Scientist: The target is dihydrofolate reductase from an unclassified Veillonella: MLAMIVAVAENGVIGKDNQLIWRIPEDLAYFKQRTTGHVIIMGRKTLESLPFLLPNREHWVITSQLDYIPPYEGVKVFHSPEEAAQEAQDIELAYCIGGAQVYASMAPYADRLYVTELHRAFTGDVTFTEHTKPEWMEIERIPGAGQEDLSYDFVTYERRK

The starting binder is a nanobody: QVQLQESGGGLVQAGGSLRLSCAASRSIDSLLSMNWYRQPPGMQRELVATIYYTGDITYADSVKGRFTISRDRARNTVYLQMNSLKPEDTGVYYCNAEDGRNRFVPDKEYWGQGTQVTVSS

Structure prediction before any mutation:
């Protein structure tokens, strides 16, 4: 099964300059809880933004650079979203973790969305709006604990049919 | 490693103004956010204002319309302009910085030493 996991502002923003805008410790914990023990799928810039490989997760990178050598050992490299999606069919669960290009290219293959919905707009240059499309049905909404001047929900969407 | 130094606190009459400054030892463009907190006498520390690296700004409801957070990127300094001060604004004001723009690993926080603001009636 292929899922996508993302935190998104009220106006659809997910980042600026390939970087996160907000700090939500509860969302970091949610991300860790969901993804530990599973495959995580990302773009090259996301992989290179990591200070180290995330423990107890298999890292898959999708890049159009045919000669790409990951900065870490043990990273599985794909040169097409289709190949990564086919490999993901044979495993219990894989998570797309970003960035925006990977979300967009993998969205047709995803069965589930795990969206942290921030109830505030932020200035940014990268968006995610897949969960607003009619093919997605909200199946669970868990209120976050909240932070000063920032509320959020942990929302699960499932693909219709 | 970020060192934060506040200045500009003092004694002021109700209705007066003060400007606090926070100088950072590292480029504020490399930090997620710069924040002002305050601790009133005998109370818990509370968030007053935030400026994100994107330029987005938030305020606590108790200070909206009276306080303005701003930054000078060239000087690595964040300011809190406090107008129409009230006795309840009395407290120690702390500069805070959040580091890390990565959802996947824990962030770090840094705190200044604090500067006293006293508003007399």
């Amino acid at each position: 099964m292929l899922a996508m996991i993302v935190a998104v502002a009220e106006n659809g923003v997910i980042g600026k300059d390939n970087q996160l805008i907000w700090r939500i410790p509860e969302d970091l914990a949610y991300f860790k809880q969901r993804t530990t023990g599973h495959v995580i799928i990302m773009g090259r810039k996301t992989l290179e933004s990591l200070p180290f490989l995330l423990p107890n997760r298999e890292h898959w990178v999708i890049t159009s650079q045919l000669d790409y050598i990951p900065p870490y050992e043990g990273v599985k490299v794909f040169h097409s979203p289709e190949e990564a999606a086919q490999e993901a069919q044979d495993i219990e669960l894989a998570y797309c973790i970003g960035g925006a290009q990977v979300y967009a290219s993998m969205a047709p293959y995803a069965d589930r969305l795990y969206v942290t919905e921030l109830h505030r707009a932020f200035t940014g240059d990268v968006t995610f709006t897949e969960h607003t499309k009619p093919e997605w049905m909200e199946i669970e909404r868990i209120p976050g604990a909240g932070q000063e001047d920032l509320s959020y929900d942990f929302v699960t969407y499932e693909r219709r049919k | 490693q970020v060192q934060l130094q506040e200045s500009g606190g003092g004694l002021v009459q109700a209705g007066g103004s003060l400007r606090l400054s926070c100088a950072a030892s590292r480029s504020i463009d490399s930090l997620l956010s710069m924040n002002w907190y305050r601790q009133p006498p005998g109370m818990q520390r509370e968030l007053v204002a935030t400026i994100y690296y994107t330029g987005d700004i938030t305020y606590a409801d108790s200070v909206k319309g009276r306080f303005t957070i701003s930054r000078d990127r060239a000087r690595n300094t964040v300011y809190l302009q406090m107008n129409s001060l009230k006795p309840e604004d009395t407290g120690v004001y702390y500069c805070n910085a959040e580091d890390g723009r990565n959802r996947f690993v824990p962030d770090k926080e840094y705190w200044g030493q604090g500067t006293q603001v006293t508003v007399s009636s």

What is the site like?

Colleague: It combines hydrophobic target residues, including L20, I21, F31, L50 and I97, with charged loop residues such as R23, R120, E148 and D149. Numbering is sequential along each chain, with no antibody scheme. All structures and binding outcomes here are computed, not measured.

Scientist: The first candidate combines L32F in CDR1, D56I in CDR2 and R101A in CDR3. The starting binder has no reliable placement, so its contacts are unknown. Assume these are introduced. Is binding predicted to drop?

Colleague: Yes, it's predicted to drop. This candidate can't be placed reliably either, so contacts offer no explanation. The start remains the running best.

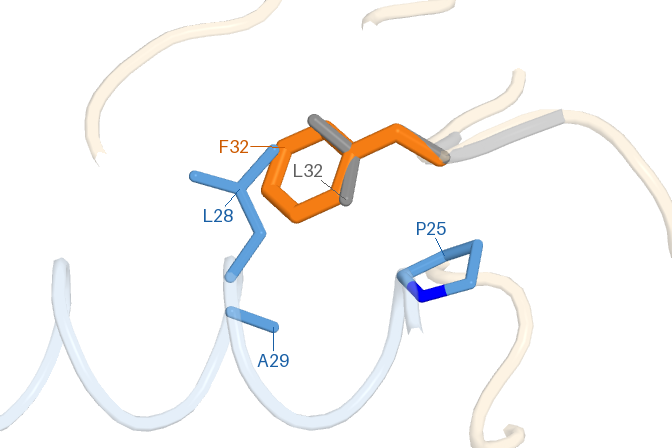
L32F near target P25, L28 and A29, with the old binder laid onto the new pose (old side chain gray, new orange, target residues blue). Only one of the repeated predictions is pictured each time, with dashes for its possible hydrogen bonds; the text goes by what most predictions agree on, which may be fewer bonds.

Scientist: Again with no known contacts to go on, should I expect Y52F, I57T and T58I, all in CDR2, to boost binding?

Colleague: Yes, a boost is predicted, and this becomes the running best. The binder now has a defined position: its F52 rests against target F122, the T57 backbone hydrogen-bonds to target R120, and I58 lies against target R120 and D149. More nonpolar surface at 52 and 58 may help seat the loop, but no substitution can take the credit alone.

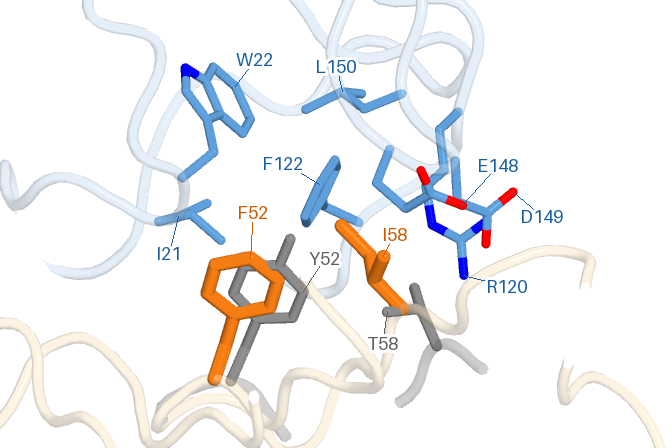
Y52F and T58I with target W22, R120, F122 and D149.

Scientist: In CDR3, R101 touches and hydrogen-bonds to target Q19, and pairs backbone to backbone with target L20. I'm curious whether R101L leaves the target bound more firmly than the running best does.

Colleague: No, far less firmly in the prediction, with no dependable pose. Leucine can't form side-chain hydrogen bonds, so losing the link to Q19 is a plausible cause.

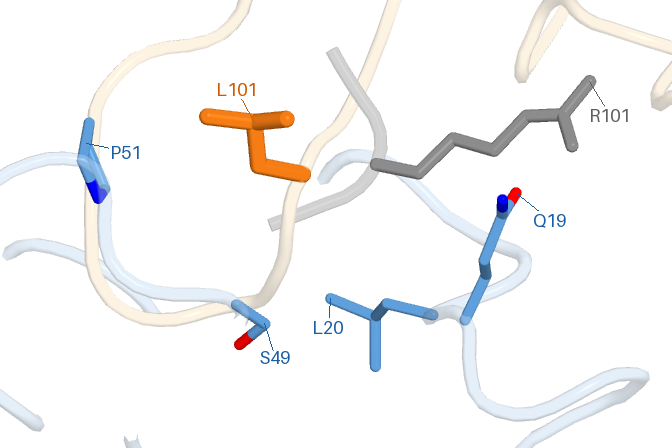
R101L with target Q19, L20, S49 and P51.

Scientist: The binder's R103, also in CDR3, lies against target L20 and hydrogen-bonds to the target's Y103. Does R103L impair binding?

Colleague: Yes, predicted binding is impaired, and the placement becomes uncertain. Leucine is nonpolar enough to suit L20, but it lacks arginine's reach and charged tip, which may be what this spot needs.

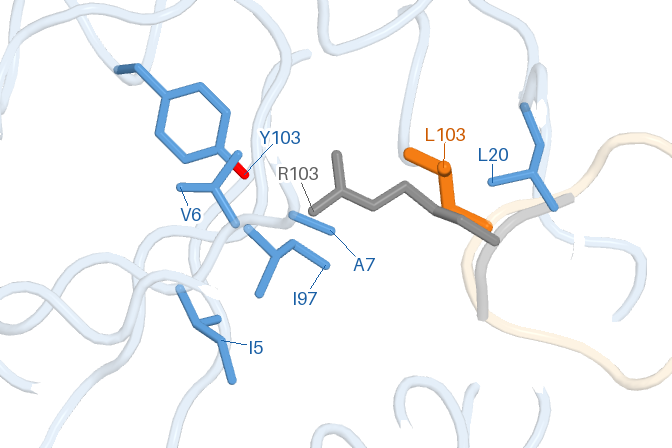
R103L with target A7, L20, I97 and Y103.

Scientist: Y53 in CDR2 contacts target L20 and I21 and hydrogen-bonds to the L20 backbone. In CDR3, N102 hydrogen-bonds to the side chain and backbone of target S49, and P106 touches target L28. Assume Y53F, N102W and P106T are introduced. Is binding predicted to drop?

Colleague: Yes, it's predicted to drop, and no clear pose emerges. Phenylalanine lacks tyrosine's hydroxyl, tryptophan is much bulkier than asparagine, and threonine frees a backbone that proline restrains. Any of these could contribute.

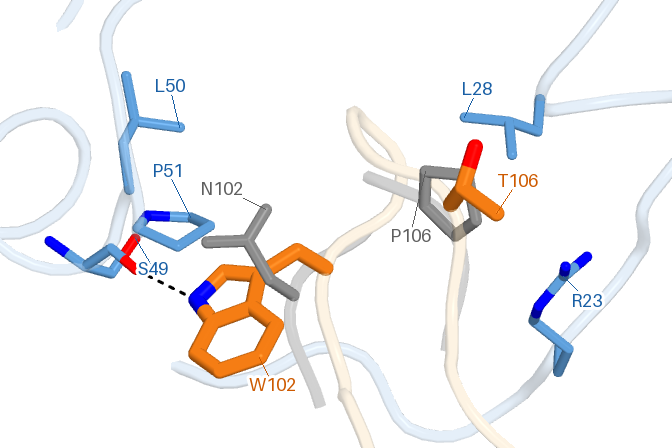
N102W and P106T with target L28, S49, L50 and P51.

Scientist: I58 in CDR2 sits against target R120 and D149. Should I expect I58N to boost binding?

Colleague: No, expect a decline, with the pose unresolved. A polar amide might seem suited to charged neighbours, but those residues also have hydrocarbon segments, and isoleucine probably fits against them better.

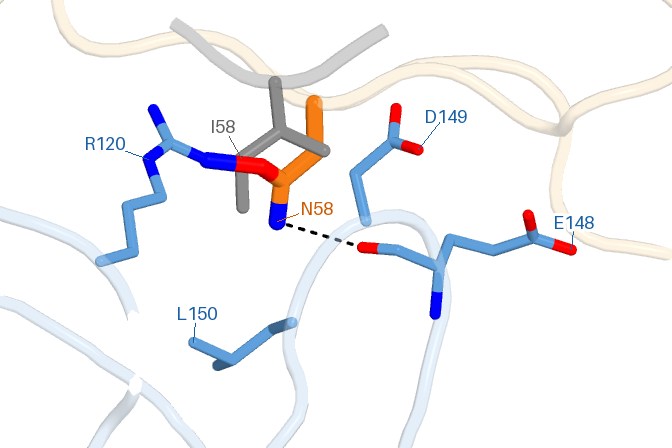
I58N with target R120, E148, D149 and L150.

Scientist: In CDR2, T54 contacts target I21, and Y59 just grazes target E148 and D149. V105 in CDR3 meets the target's P51 and F52. I'd like to know whether T54E, Y59F and V105P together hold the target more firmly.

Colleague: No, the modelled hold is much weaker, and the new contacts can't be trusted. Glutamate would put a charge beside nonpolar I21, and proline could distort CDR3, though neither effect can be separated from the lost hydroxyl at 59.

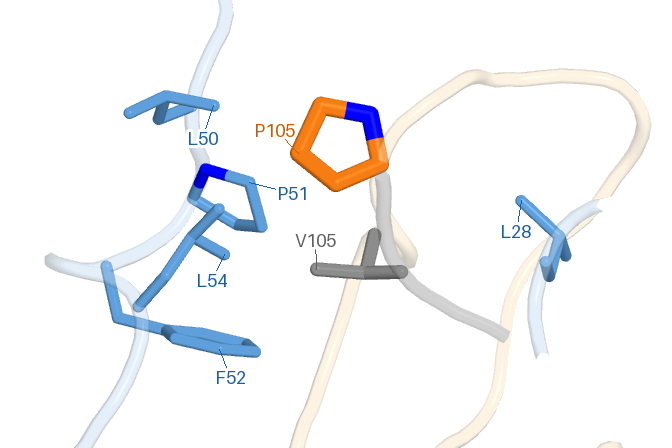
V105P with target L50, P51, F52 and L54.

Scientist: Back to binder R103, which contacts target L20 and Y103. Does R103V impair binding?

Colleague: Yes, predicted binding is severely impaired, with no settled placement. Valine is shorter still than leucine and branches next to the backbone, which could explain why it fares worse.

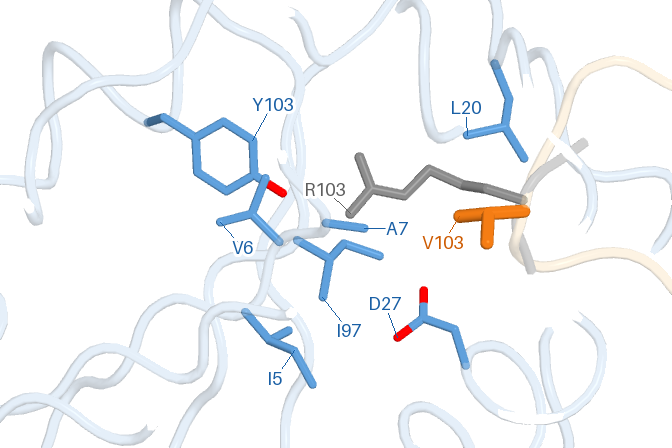
R103V with target L20, D27, I97 and Y103.

Scientist: P106 in CDR3 leans on L28, in a target helix. Suppose P106G is introduced. Is binding predicted to drop?

Colleague: Yes, a drop is predicted, and the pose is in doubt. Glycine removes the ring that meets L28 and makes the loop more flexible, so both packing and loop shape may suffer.

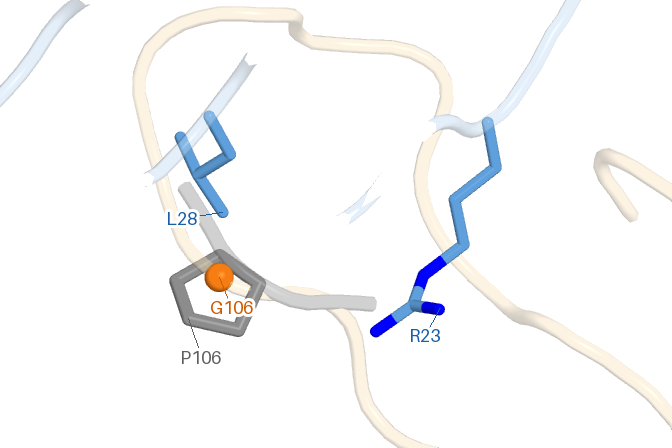
P106G with target R23 and L28.

Scientist: D56 in CDR2 nestles against target F122 and T123, hydrogen-bonding to the side chain and backbone of T123. Should I expect D56T to boost binding?

Colleague: No, expect a decline. The binder can't be positioned with confidence. Threonine is polar too, but its hydroxyl probably can't reproduce the hydrogen-bond geometry of aspartate's carboxylate.

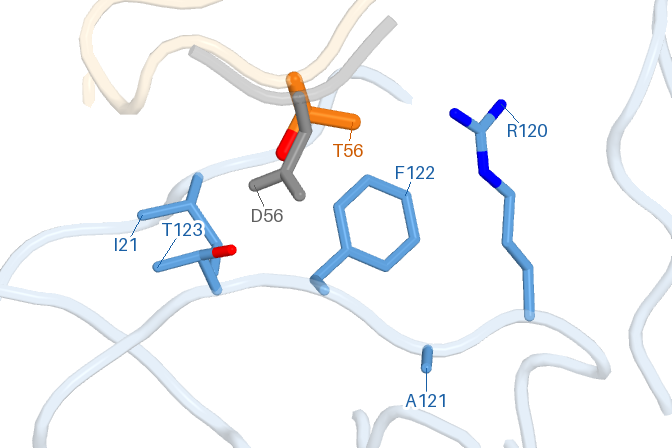
D56T with target I21, R120, F122 and T123.

Scientist: The running best still has R103 against target L20 and hydrogen-bonded to target Y103. I'm curious whether R103K leaves the target bound more firmly.

Colleague: Yes, more firmly by prediction, so it joins the running best. K103 keeps the L20 contact without the bond to target Y103, so that bond appears dispensable. Together with the leucine and valine results, this suggests a preference for a long, positively charged side chain. The contacts don't explain lysine's advantage over arginine.

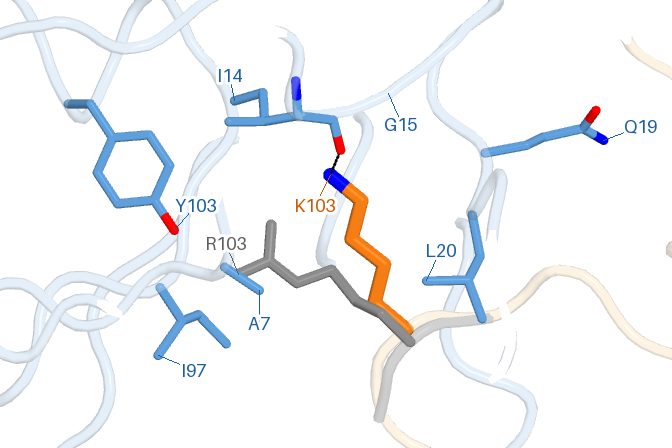
R103K with target I14, Q19, L20 and Y103.

Scientist: L32 in CDR1 touches target I21 and R23, and the binder's T57 backbone bonds to target R120. F104 in CDR3 sits among target F31, T46, L50, L54 and I97. Do L32M, T57D and F104A impair binding?

Colleague: Yes, computed binding is greatly impaired, and no credible pose remains. Alanine would leave that largely hydrophobic pocket unfilled, making it a natural suspect, but the other substitutions may share the blame.

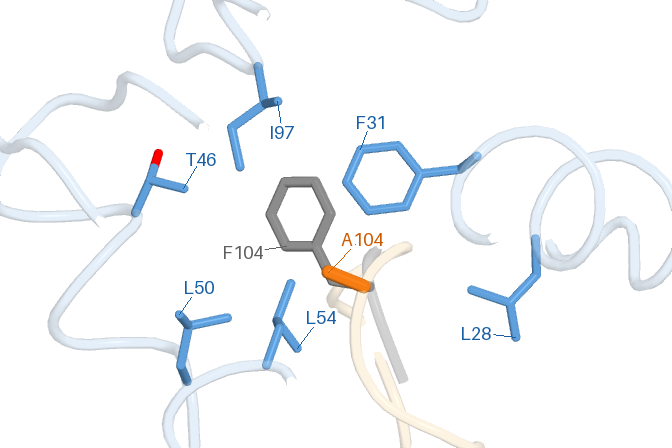
F104A with target F31, T46, L50, L54 and I97.

Scientist: Binder D56 hydrogen-bonds to target T123, T57 to target R120, and R101 to target Q19 and L20. Assume D56N, T57V and R101Q are introduced. Is binding predicted to drop?

Colleague: Yes, it's predicted to drop steeply, leaving the placement unclear. The changes at 56 and 57 roughly preserve shape, but the set removes a negative charge, a hydroxyl and a positive charge. Some of that polar chemistry probably matters, though this candidate can't tell us which part.

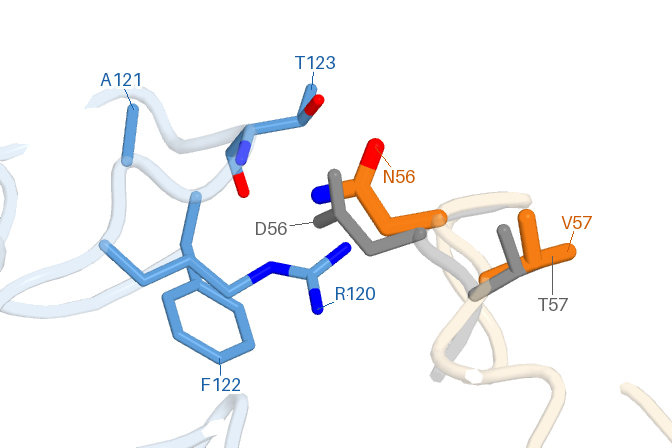
D56N and T57V near target R120, F122 and T123, with the variant laid onto the earlier design's pose.

Scientist: Binder L32 contacts target I21 and R23, N102 bonds to the backbone of target S49, and D107 in CDR3 forms a salt bridge with target R23. Should I expect L32F, N102K and D107N to boost binding?

Colleague: No, expect a large decline, without a reliable pose. The larger side chains at 32 and 102 may crowd the interface. Asparagine also gives up the salt bridge, but its cost, if any, isn't isolated here.

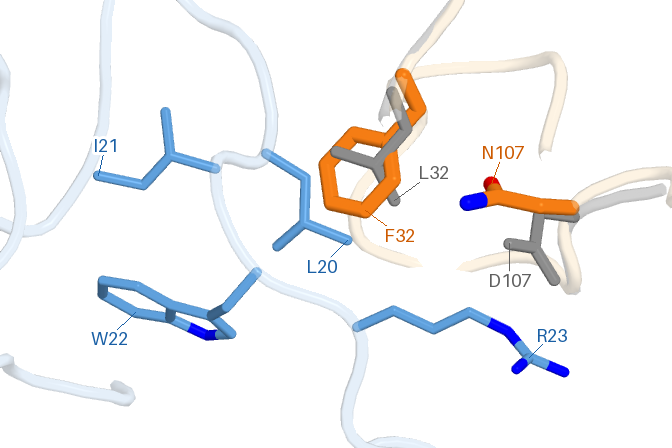
L32F and D107N with target L20, I21, W22 and R23.

Scientist: With K103 in place, binder R101 still engages target Q19 and the L20 backbone. I wonder whether R101L leaves the target bound more firmly in this setting.

Colleague: No, it's again predicted to be bound far less firmly, and the pose is uncertain. Seeing this with either arginine or lysine at 103 strengthens the inference that R101's side chain matters in its own right.

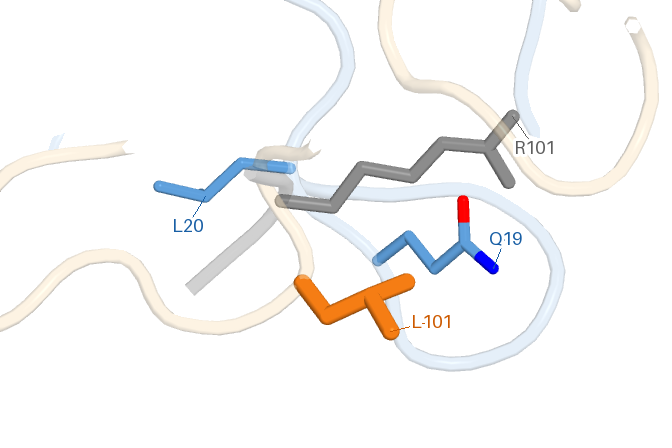
R101L with target Q19 and L20.

Scientist: Binder L32 meets target I21 and R23, F104 fills the pocket by target F31 and I97, and D107 pairs with target R23. Do L32D, F104V and D107Y impair binding?

Colleague: Yes, modelled binding is badly impaired, with no trustworthy contacts to inspect. Aspartate brings charge to a nonpolar contact, valine may underfill the pocket, and tyrosine adds bulk near R23. Their separate effects are unknown.

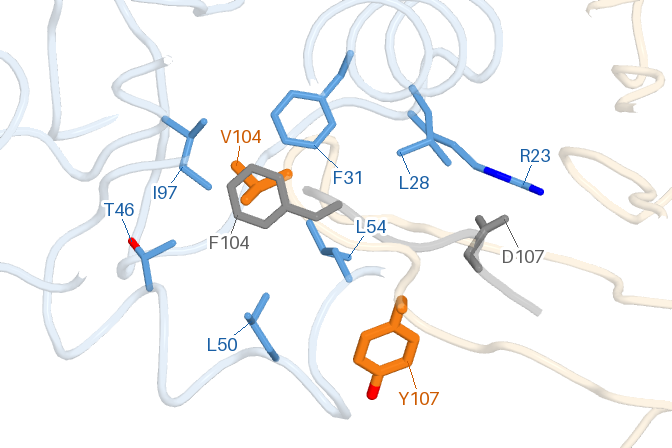
F104V and D107Y with target R23, F31, L50 and I97.

Scientist: D107 in CDR3 lies against target R23 and makes that salt bridge. Suppose D107P is introduced alone. Is binding predicted to drop?

Colleague: No, it's predicted to rise sharply, making this the running best. P107 has no consistent target contact. Elsewhere, binder D61 gains a backbone hydrogen bond to target E148, and K103 gains contact with target Q19. Binder L32 parts from target I21, and binder F52 from target F122. Proline may stiffen CDR3 in a shape that seats the whole binder better, though that is an inference.

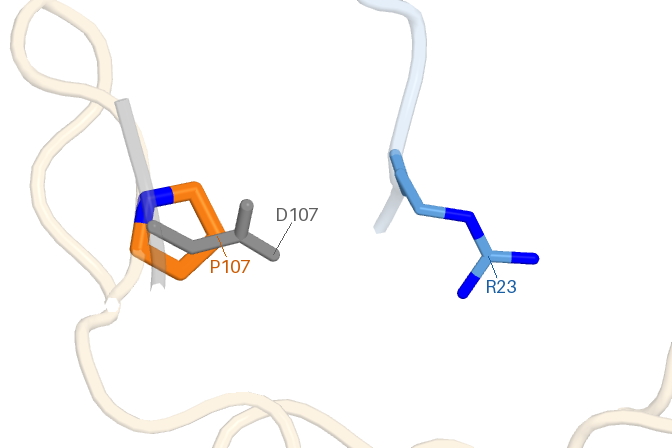
D107P with target R23.

Scientist: Which design is best overall?

Colleague: The one carrying Y52F, I57T, T58I, R103K and D107P. It has a confidently modelled interface and is predicted to bind far better than the start: QVQLQESGGGLVQAGGSLRLSCAASRSIDSLLSMNWYRQPPGMQRELVATIFYTGDTIYADSVKGRFTISRDRARNTVYLQMNSLKPEDTGVYYCNAEDGRNKFVPPKEYWGQGTQVTVSS

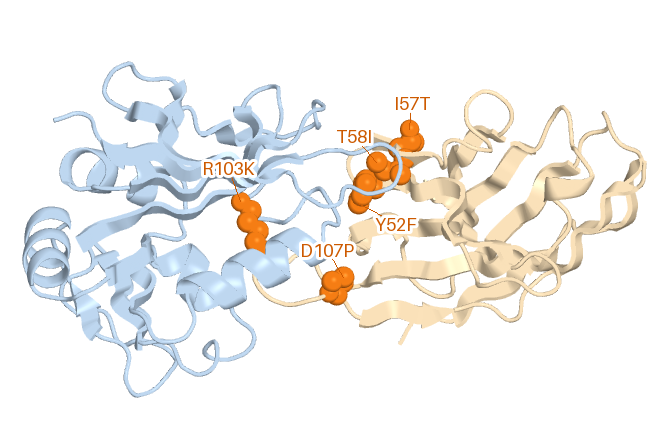
The whole final complex, with the target pale blue, the binder pale orange and side chains that differ from the start as orange spheres.

Scientist: So what does this target want from a binder?

Colleague: In CDR3, the predictions favor polar residues followed by nonpolar ones. R101 hydrogen-bonds to target Q19, and N102 to target S49. K103 lies along target Q19 and L20 and, in the final model, bonds to the backbone of target I14. Aromatic F104 fills the hydrophobic pocket, V105 meets target P51 and F52, and P106 meets target L28. At 107, proline is favored over a salt-bridging aspartate, while binder E98 pairs with target R23.

In CDR2, they favor aspartate at 56 for hydrogen bonds to target T123, and nonpolar isoleucine at 58 against target E148 and D149. Binder F52 rests on target W22, Y53 bonds to the backbone of target L20, and framework K64 adds a salt bridge to target D149.

Single substitutions argue against leucine at 101, leucine or valine at 103, glycine at 106, threonine at 56 and asparagine at 58. Shrinking F104 or enlarging N102 also looks unfavorable in the predictions, though that evidence comes only from combined substitutions.